# Nanobody variants against pyridoxamine 5'-phosphate oxidase

The target is pyridoxamine 5'-phosphate oxidase from Nonomuraea.

Target sequence: MYQNGTGDRRLRELPETEALRLLAEVPFGRVVFTRHALPAIRPVNHVVVDGRIVIRSSPGTILGSHVAPAEAVVVAYEADELDGHERLGWSVIVTGVARLVTDPEEAALLRGMLTPWVAGEMEQVIRIQPEIVNGFALVPADARDGARTKIGPAG

Starting nanobody, numbered sequentially along its chain: QVQLQESGGGLVQPGGSLRLSCAASGFTFSVIVESWVRQAPGEGREWVSYIRIEDGAKYYARSVKGRFTIARDNVKNTLYLLMDSLKSDDTAVYYCARIERGDGPNLYKIHWGQGTQVTVSS

Predicted structure:
């Protein structure tokens, strides 16, 4: 939401499918959750498996150290790729339900797909089911010249 | 599109053996894991065994280790589960599942087979 340069920038709302695809194209994001009644945010790497965000976390951070099988927490998850020089890019925020992956072999499999960036114990595998997906792309306001565009009914 | 079809299930007595097969109708270089997953009546899915394609490493659930063997025939593009010393607790529908890389660096998709019933009953 910035205006600068030879042309203004504008926000283009992203369809949910495109937003989730863009989120999957970067290796990390930020999970937003409540800890001790306060908002907390942690950078984490992720993968997307069948439309669900999968992350690793230390016990007692996002979910408790001893999680009941049905325990779920509402979280937000954000990923972006914004170029401060060009003032272009995209941002995606997912609000969804985080649950522990409880099957030990499934958890080990998913854990192996996620290489931690920092050494440490991140034993919990958490699956986030997206419920609300909001995304925008920051694009040039007038990037198209009408002369070069295909002549036909405007979309 | 890859389609997976399991076969080899059936009724067997405790202590018996079965060999499950999972044939794939398409070839793809994007498969990273092949696996067997089972679901007993009224229960959630349980990952039984998987093989990581990169290095051939094999993994087994504690409940089946030493009794089940996962194997892959690369020429036939077929995954097997050799089940020995079967117990009533092994009664379930058995699915093969493949994890493939999607279109994108961190995108994955799971392809599920149709399932084959294994019943262990005296």
């Amino acid at each position: 939401m910035y205006q600068n340069g030879t042309g203004d920038r504008r926000l283009r709302e992203l369809p949910e499918t495109e937003a989730l695809r863009l989120l999957a194209e970067v290796p990390f994001g930020r999970v937003v959750f409540t800890r001790h009644a306060l908002p907390a945010i942690r950078p984490v790497n992720h993968v997307v498996v069948d439309g669900r965000i999968v992350i690793r976390s230390s016990p007692g951070t996002i979910l408790g150290s001893h999680v009941a099988p049905a325990e779920a927490v509402v979280v937000a998850y954000e990923a972006d790729e914004l170029d401060g020089h060009e003032r272009l890019g995209w941002s995606v925020i997912v609000t969804g339900v985080a649950r522990l992956v409880t099957d030990p072999e499934e958890a080990a499999l998913l854990r192996g797909m996620l290489t931690p960036w920092v050494a440490g114990e991140m034993e919990q595998v958490i699956r986030i089911q997206p419920e609300i997906v909001n995304g925008f792309a920051l694009v040039p306001a007038d990037a198209r010249d009408g002369a070069r565009t295909k002549i036909g009914p405007a979309g | 599109q890859v389609q997976l079809q399991e076969s080899g299930g059936g009724l067997v007595q405790p202590g018996g053996s079965l060999r499950l097969s999972c044939a794939a109708s398409g070839f793809t270089f994007s498969v990273i894991v092949e696996s067997w997953v089972r679901q007993a009546p009224g229960e959630g899915r349980e990952w039984v065994s998987y093989i990581r394609i990169e290095d051939g490493a094999k993994y087994y659930a504690r409940s089946v280790k030493g009794r089940f063997t996962i194997a892959r025939d690369n020429v036939k593009n077929t995954l097997y589960l050799l089940m020995d010393s079967l117990k009533s607790d092994d009664t379930a529908v058995y699915y093969c599942a493949r994890i493939e890389r999607g279109d994108g660096p961190n995108l994955y998709k799971i392809h599920w087979g149709q399932g084959t019933q294994v019943t262990v009953s005296s």

Every structure and every effect on binding described here is a computer prediction, not a measurement.

## CDR3 beside the target's D50 loop

What does K109H, in the binder's CDR3, do to the starting design? The modelled interaction gets stronger. The lysine only grazes target D50, whereas the histidine forms a hydrogen bond with it. Elsewhere, binder I32 settles against target M113 and binder I110 loses its packing with D50, so the new bond need not be the cause. This candidate becomes the current lead.

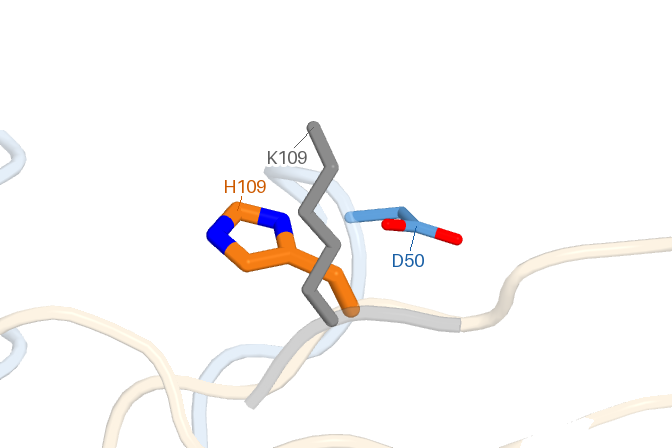
K109H beside target D50, with the old side chain in gray, the new one in orange and the target in blue. Only one of the repeated predictions is pictured each time, with dashes for its possible hydrogen bonds; the discussion ignores those that don't recur across predictions.

What follows when I32W in CDR1 is paired with H109R? The modelled interaction weakens, and the current lead stays. The larger tryptophan reaches target L109 as well as M113, but arginine gives up the hydrogen bond to target D50. Binder N106 also loses its backbone-to-backbone bond with target A24. Either replacement could be responsible.

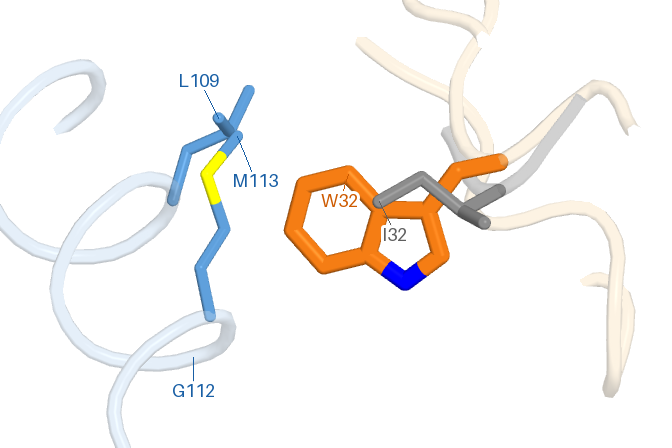
I32W with target L109, G112 and M113.

How does H109S fare alone? It leaves the modelled interaction about the same and is not kept. Serine hardly reaches target D50, so the histidine's hydrogen bond disappears at no evident cost. That bond therefore seems dispensable, and is a doubtful explanation for the earlier gain.

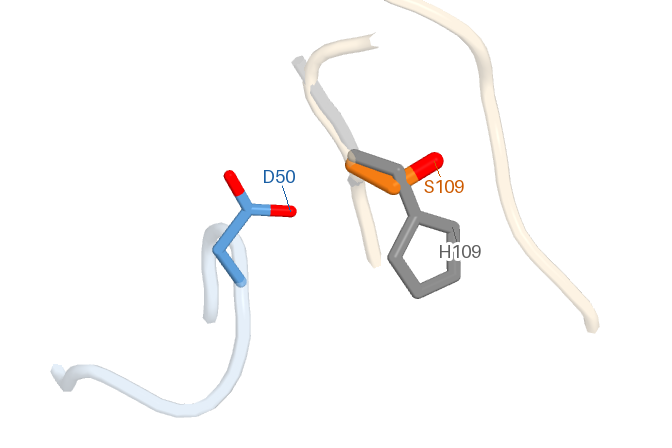
H109S next to target D50.

## CDR3 along the target's strand and A24

Suppose I99L, N106G and L107F enter CDR3 together: what happens? The modelled interaction becomes much weaker, and the candidate is dropped. In the current lead, binder I99 rests on target L109 and M113, binder L107 lies against target A24 and V48, and binder N106 hydrogen-bonds to the target backbone at A24, V26 and V48. The candidate cannot be placed reliably on the target. Glycine removes the asparagine's amide and may loosen the loop, but its share of the loss is unknown.

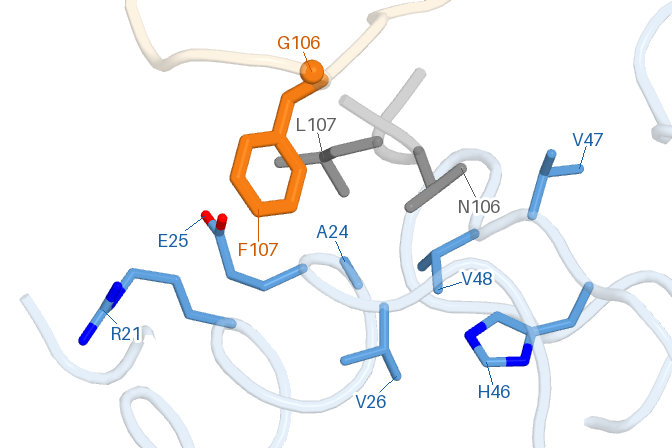
N106G and L107F, overlaid on the earlier design's pose, near target A24, V26, V47 and V48.

What comes of combining G104A with L107Y? This pair strengthens the modelled interaction and is carried into the current lead. Glycine only skims target E25, while alanine's methyl group sits against target A24. Tyrosine keeps the leucine's contacts with target A24 and V48, extends to D50 and hydrogen-bonds to the backbone of G51. A ring tipped with a hydroxyl plausibly suits this nonpolar patch with its polar rim, though the alanine may contribute too.

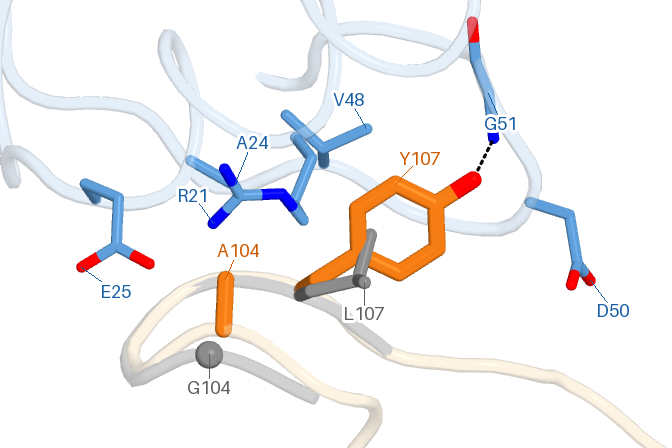
L107Y and G104A among target A24, E25, V48, D50 and G51.

How does a candidate with V33H in CDR1 and N106Y and I110S in CDR3 compare? Its modelled interaction is far weaker, so nothing is kept. In the current lead, binder V33 touches target L109 and binder I110 touches target V49, while the binder's N106 amide bonds to the backbone of target A24 and V26. No trustworthy arrangement emerges for the candidate. Putting polar groups at hydrophobic contacts could be costly, but the effects cannot be separated.

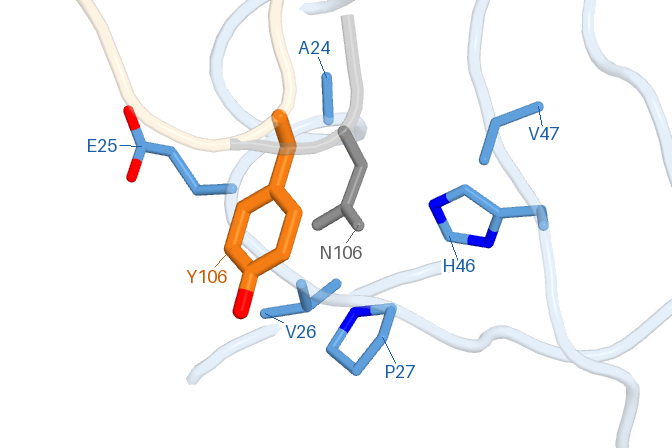
N106Y, superimposed on the earlier design's pose, with target A24, V26, P27 and V47.

What if consecutive CDR3 residues change through N106M, Y107I and Y108L? The modelled interaction weakens sharply, and the current lead stands. Methionine retains the main-chain bonds to target A24 and V48 but lacks the amide that bonds to A24 and V26. Isoleucine touches only target A24, giving up V48, D50 and the bond to G51. Leucine preserves binder Y108's contacts, including target V47 and M113, and adds V49. The backbone pairing survives, which suggests that it is not enough without suitable side chains.

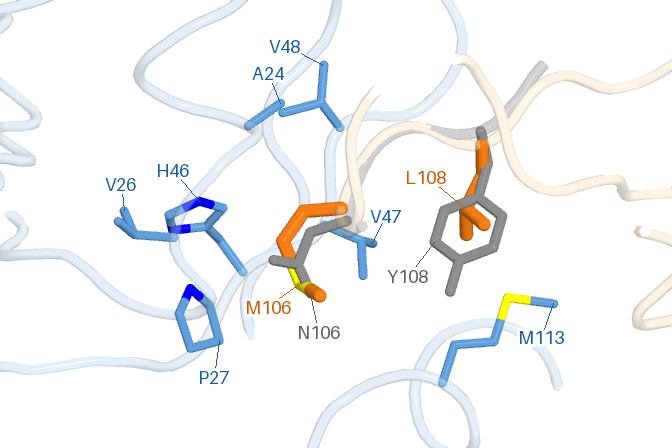
N106M and Y108L with target A24, P27, V47, V48 and M113.

## The CDRs around target D50, L109 and M113

Where do F29S in CDR1, R52K in CDR2 and H109K in CDR3 take the design? They make the modelled interaction stronger, and all three join the current lead. Binder positions 29 and 52 have no lasting contact with the target before or after, and the restored lysine loses the hydrogen bond to target D50. Binder I110 regains its packing with D50, while binder I32 and I99 ease away from target M113. These contacts do not explain the gain.

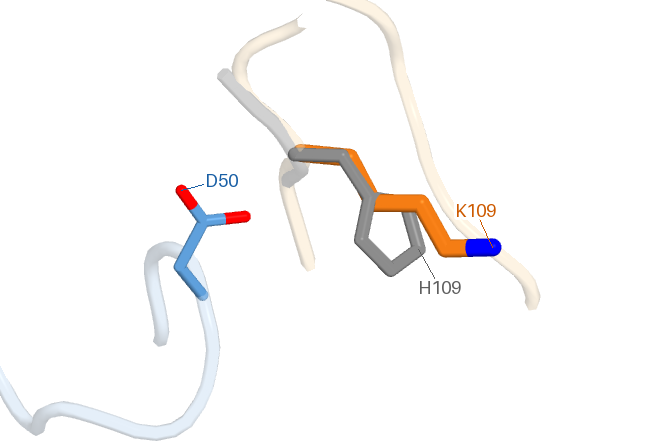
H109K beside target D50.

What is the effect of V33P together with N106L? A much weaker modelled interaction results, and the pair is discarded. Proline loses the valine's contact with target L109. Leucine keeps the main-chain bonds and adds packing against target V47, but cannot make the asparagine's side-chain bonds to the backbone of target A24 and V26. Either loss may matter, as may proline's constraint on CDR1.

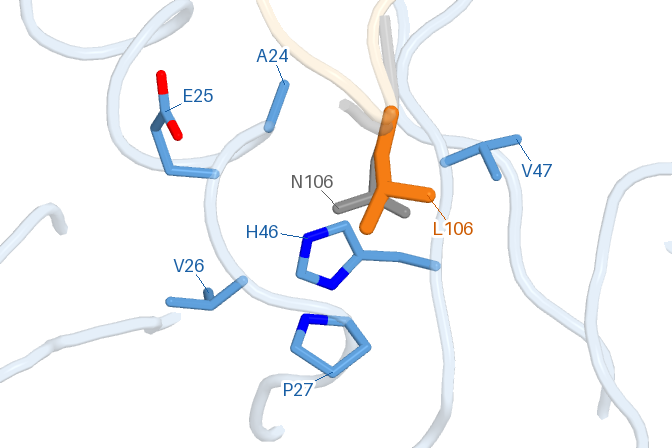
N106L among target A24, V26, P27 and V47.

How does the binder respond to Y50I in CDR2 with I99L and I110Y in CDR3? The modelled interaction is essentially unchanged, and the current lead remains. Binder I50 keeps the contact with target L109 and adds E105, while binder position 99 switches from target L109 to M113. Binder Y110 meets target V49 and D50 as isoleucine does. Framework residue W47 loses its packing on target E105 and L109. These sites seem to accept other bulky, largely nonpolar residues, although gains and losses could be cancelling.

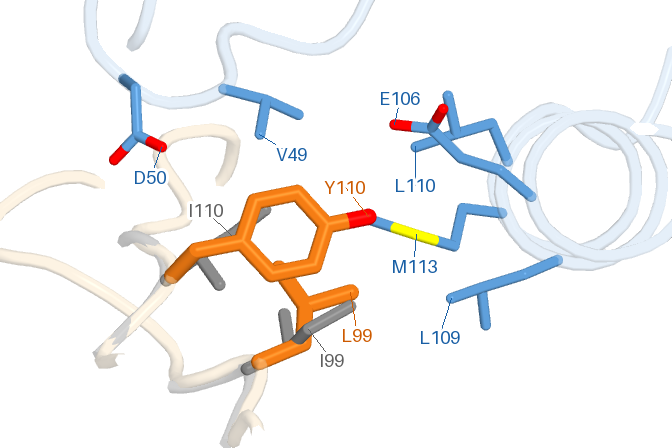
I110Y and I99L with target V49, D50, L109 and M113.

What do the CDR3 replacements Y108H and K109V bring? They greatly weaken the modelled interaction and are not retained. Histidine keeps the backbone bonds to target V48 and D50 and the contact with M113, but trades V47 for V49. Valine, like lysine, scarcely meets target D50. Binder W47 also loses packing on target D103 and L109, while binder I99 regains target M113. A smaller, more polar ring may suit this hydrophobic patch poorly, though the valine could share the blame.

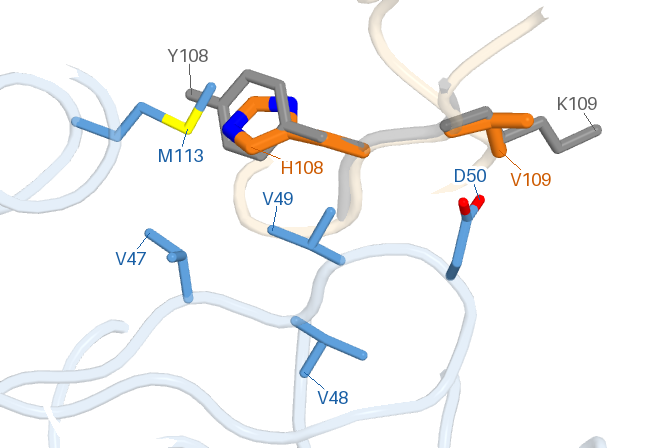
Y108H and K109V near target V47, V48, V49, D50 and M113.

And Y108F on its own? The modelled interaction holds about level, so the current lead keeps its tyrosine. Phenylalanine lies against target V47 and M113 in the same way and retains the backbone bonds to V48 and D50, although binder I110 loses its packing with D50. The hydroxyl at binder position 108 appears to add little.

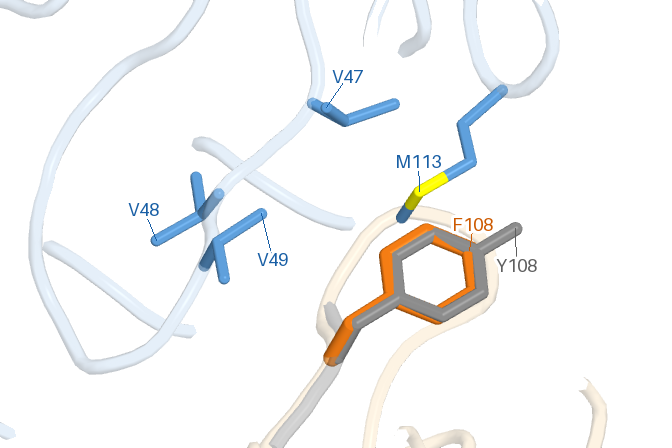
Y108F with target V47, V48, V49 and M113.

What does shortening a CDR1 side chain through I32V do? It makes no appreciable difference to the modelled interaction and is not adopted. In the current lead, the isoleucine merely brushes target M113, and valine makes no persistent contact. There is presumably little to lose at this edge of the interface.

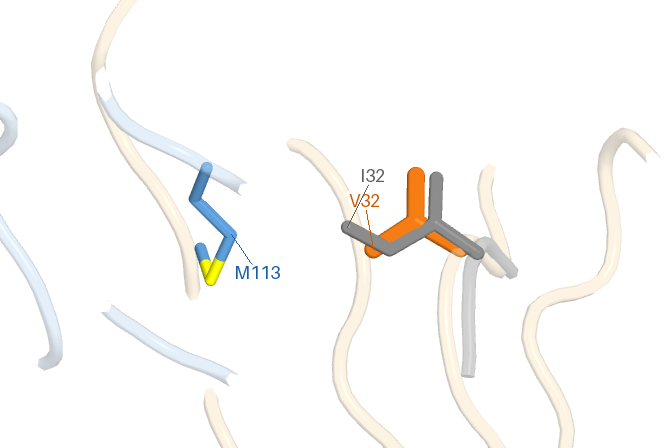
I32V near target M113.

## CDR3 at target A24 and G51, and CDR2 at target L109

How do N106Y and Y107E behave together? The modelled interaction stays roughly as it is, and the current lead is retained. Binder Y106 loses the amide's hydrogen bonds but keeps the main-chain ones, and spreads across target A24, E25, V26 and P27. Binder E107 touches only target A24, giving up V48, D50 and G51. The broader packing at 106 may offset those losses. Asparagine is evidently not indispensable, so the earlier losses in candidates that replace it cannot simply be pinned on the missing amide.

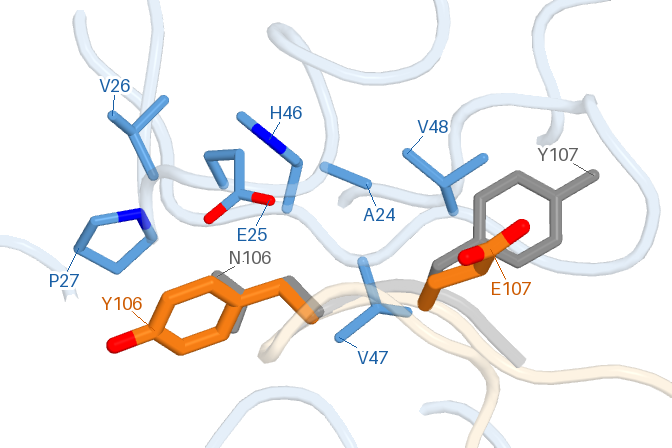
N106Y and Y107E with target A24, E25, V26, P27 and V48.

What happens with Y107V alone? The modelled interaction gets weaker, and tyrosine stays. Valine reaches target A24 but loses the packing on V48, D50 and G51, along with the hydrogen bond to G51. Binder N106 also loses its main-chain bond to target A24, while binder Y108 picks up target V49. This isolated replacement supports the idea that the tyrosine's reach is useful.

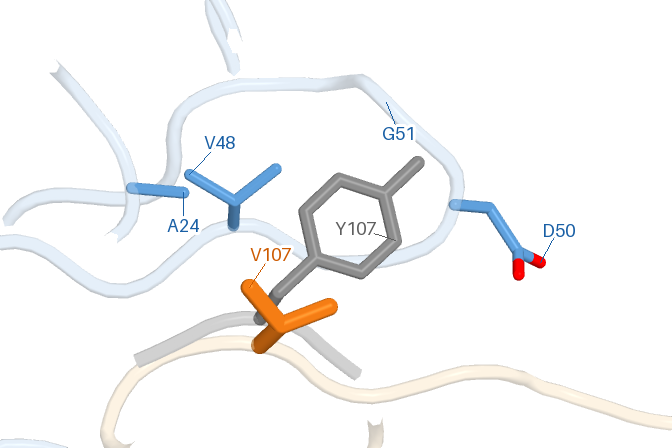
Y107V among target A24, V48, D50 and G51.

How does Y50D in the binder's CDR2 turn out? The modelled interaction is much weaker, and the replacement is rejected. The tyrosine lies against target L109, and with aspartate there is no dependable model of the complex. A short, charged side chain probably covers that leucine poorly and may be repelled by nearby target E105. This reading fits the earlier tolerance of isoleucine here, albeit alongside other replacements.

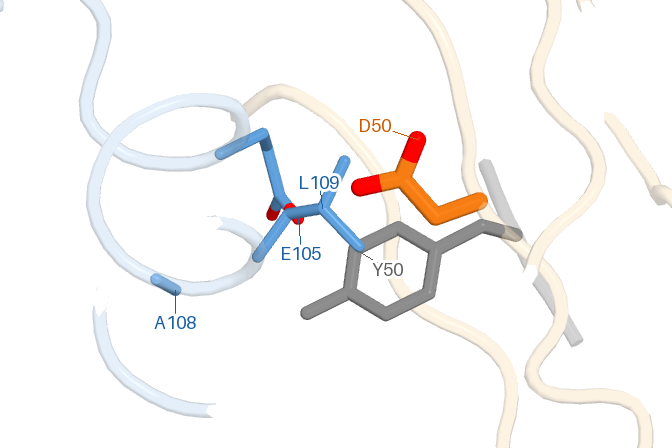
Y50D with target E105, A108 and L109.

What does Y107P do in CDR3? It leaves the modelled interaction far weaker and is not carried forward. The tyrosine spans target A24, V48, D50 and G51, whereas the proline candidate's placement is too uncertain to assign contacts. Proline lacks that reach and also restricts the backbone between binder N106 and Y108, which both pair with target V48. Distortion of this stretch could explain why it costs more than valine.

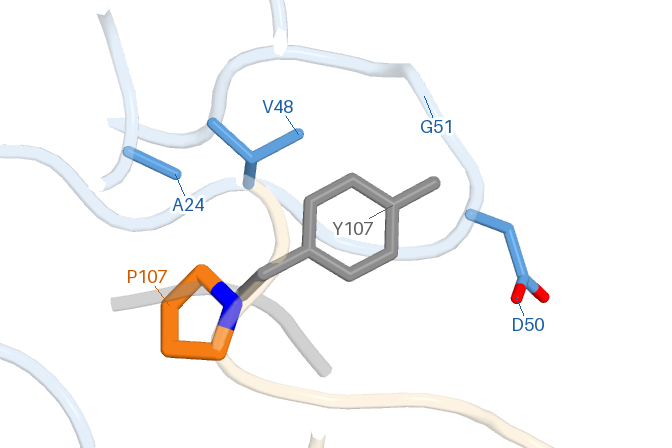
Y107P, overlaid on the earlier design's pose, with target A24, V48, D50 and G51.

## The whole interface

The best design is the candidate that introduces F29S, R52K and H109K. It differs from the start by F29S, R52K, G104A and L107Y, since position 109 is back to lysine. Its modelled interaction is far stronger than the starting design's, and its interface is predicted with confidence.

Its sequence: QVQLQESGGGLVQPGGSLRLSCAASGFTSSVIVESWVRQAPGEGREWVSYIKIEDGAKYYARSVKGRFTIARDNVKNTLYLLMDSLKSDDTAVYYCARIERGDAPNYYKIHWGQGTQVTVSS

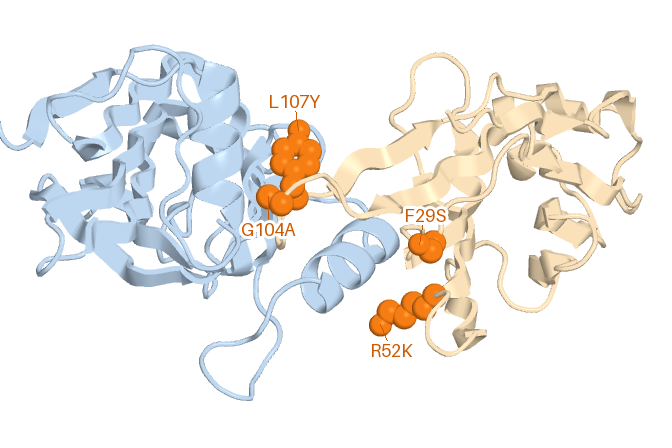
The whole final complex, with the target in pale blue, the binder in pale orange and the side chains that differ from the start as orange spheres.

The predictions favor a CDR3 whose backbone, at binder positions 106, 108 and 110, hydrogen-bonds to target A24, V48 and D50. At 106, asparagine adds bonds to the target backbone, though tyrosine is tolerated when paired with E107. At 107 they favor a tyrosine that reaches target G51, accompanied by alanine at binder position 104. Position 108 takes tyrosine or phenylalanine against target V47 and M113, and binder position 110 suits a bulky side chain against target V49. A hydrogen bond from binder position 109 appears optional.

Over the helix bearing target L109, the predictions favor nonpolar or aromatic cover, supplied by binder V33, W47, Y50 and I99. The clearest things to avoid in the binder are aspartate at 50, proline at 107 and, less severely, valine at 107. Histidine or proline at 33, glycine, methionine or leucine at 106, and histidine or leucine at 108 also call for caution, although their large predicted losses appear only in combination with other replacements.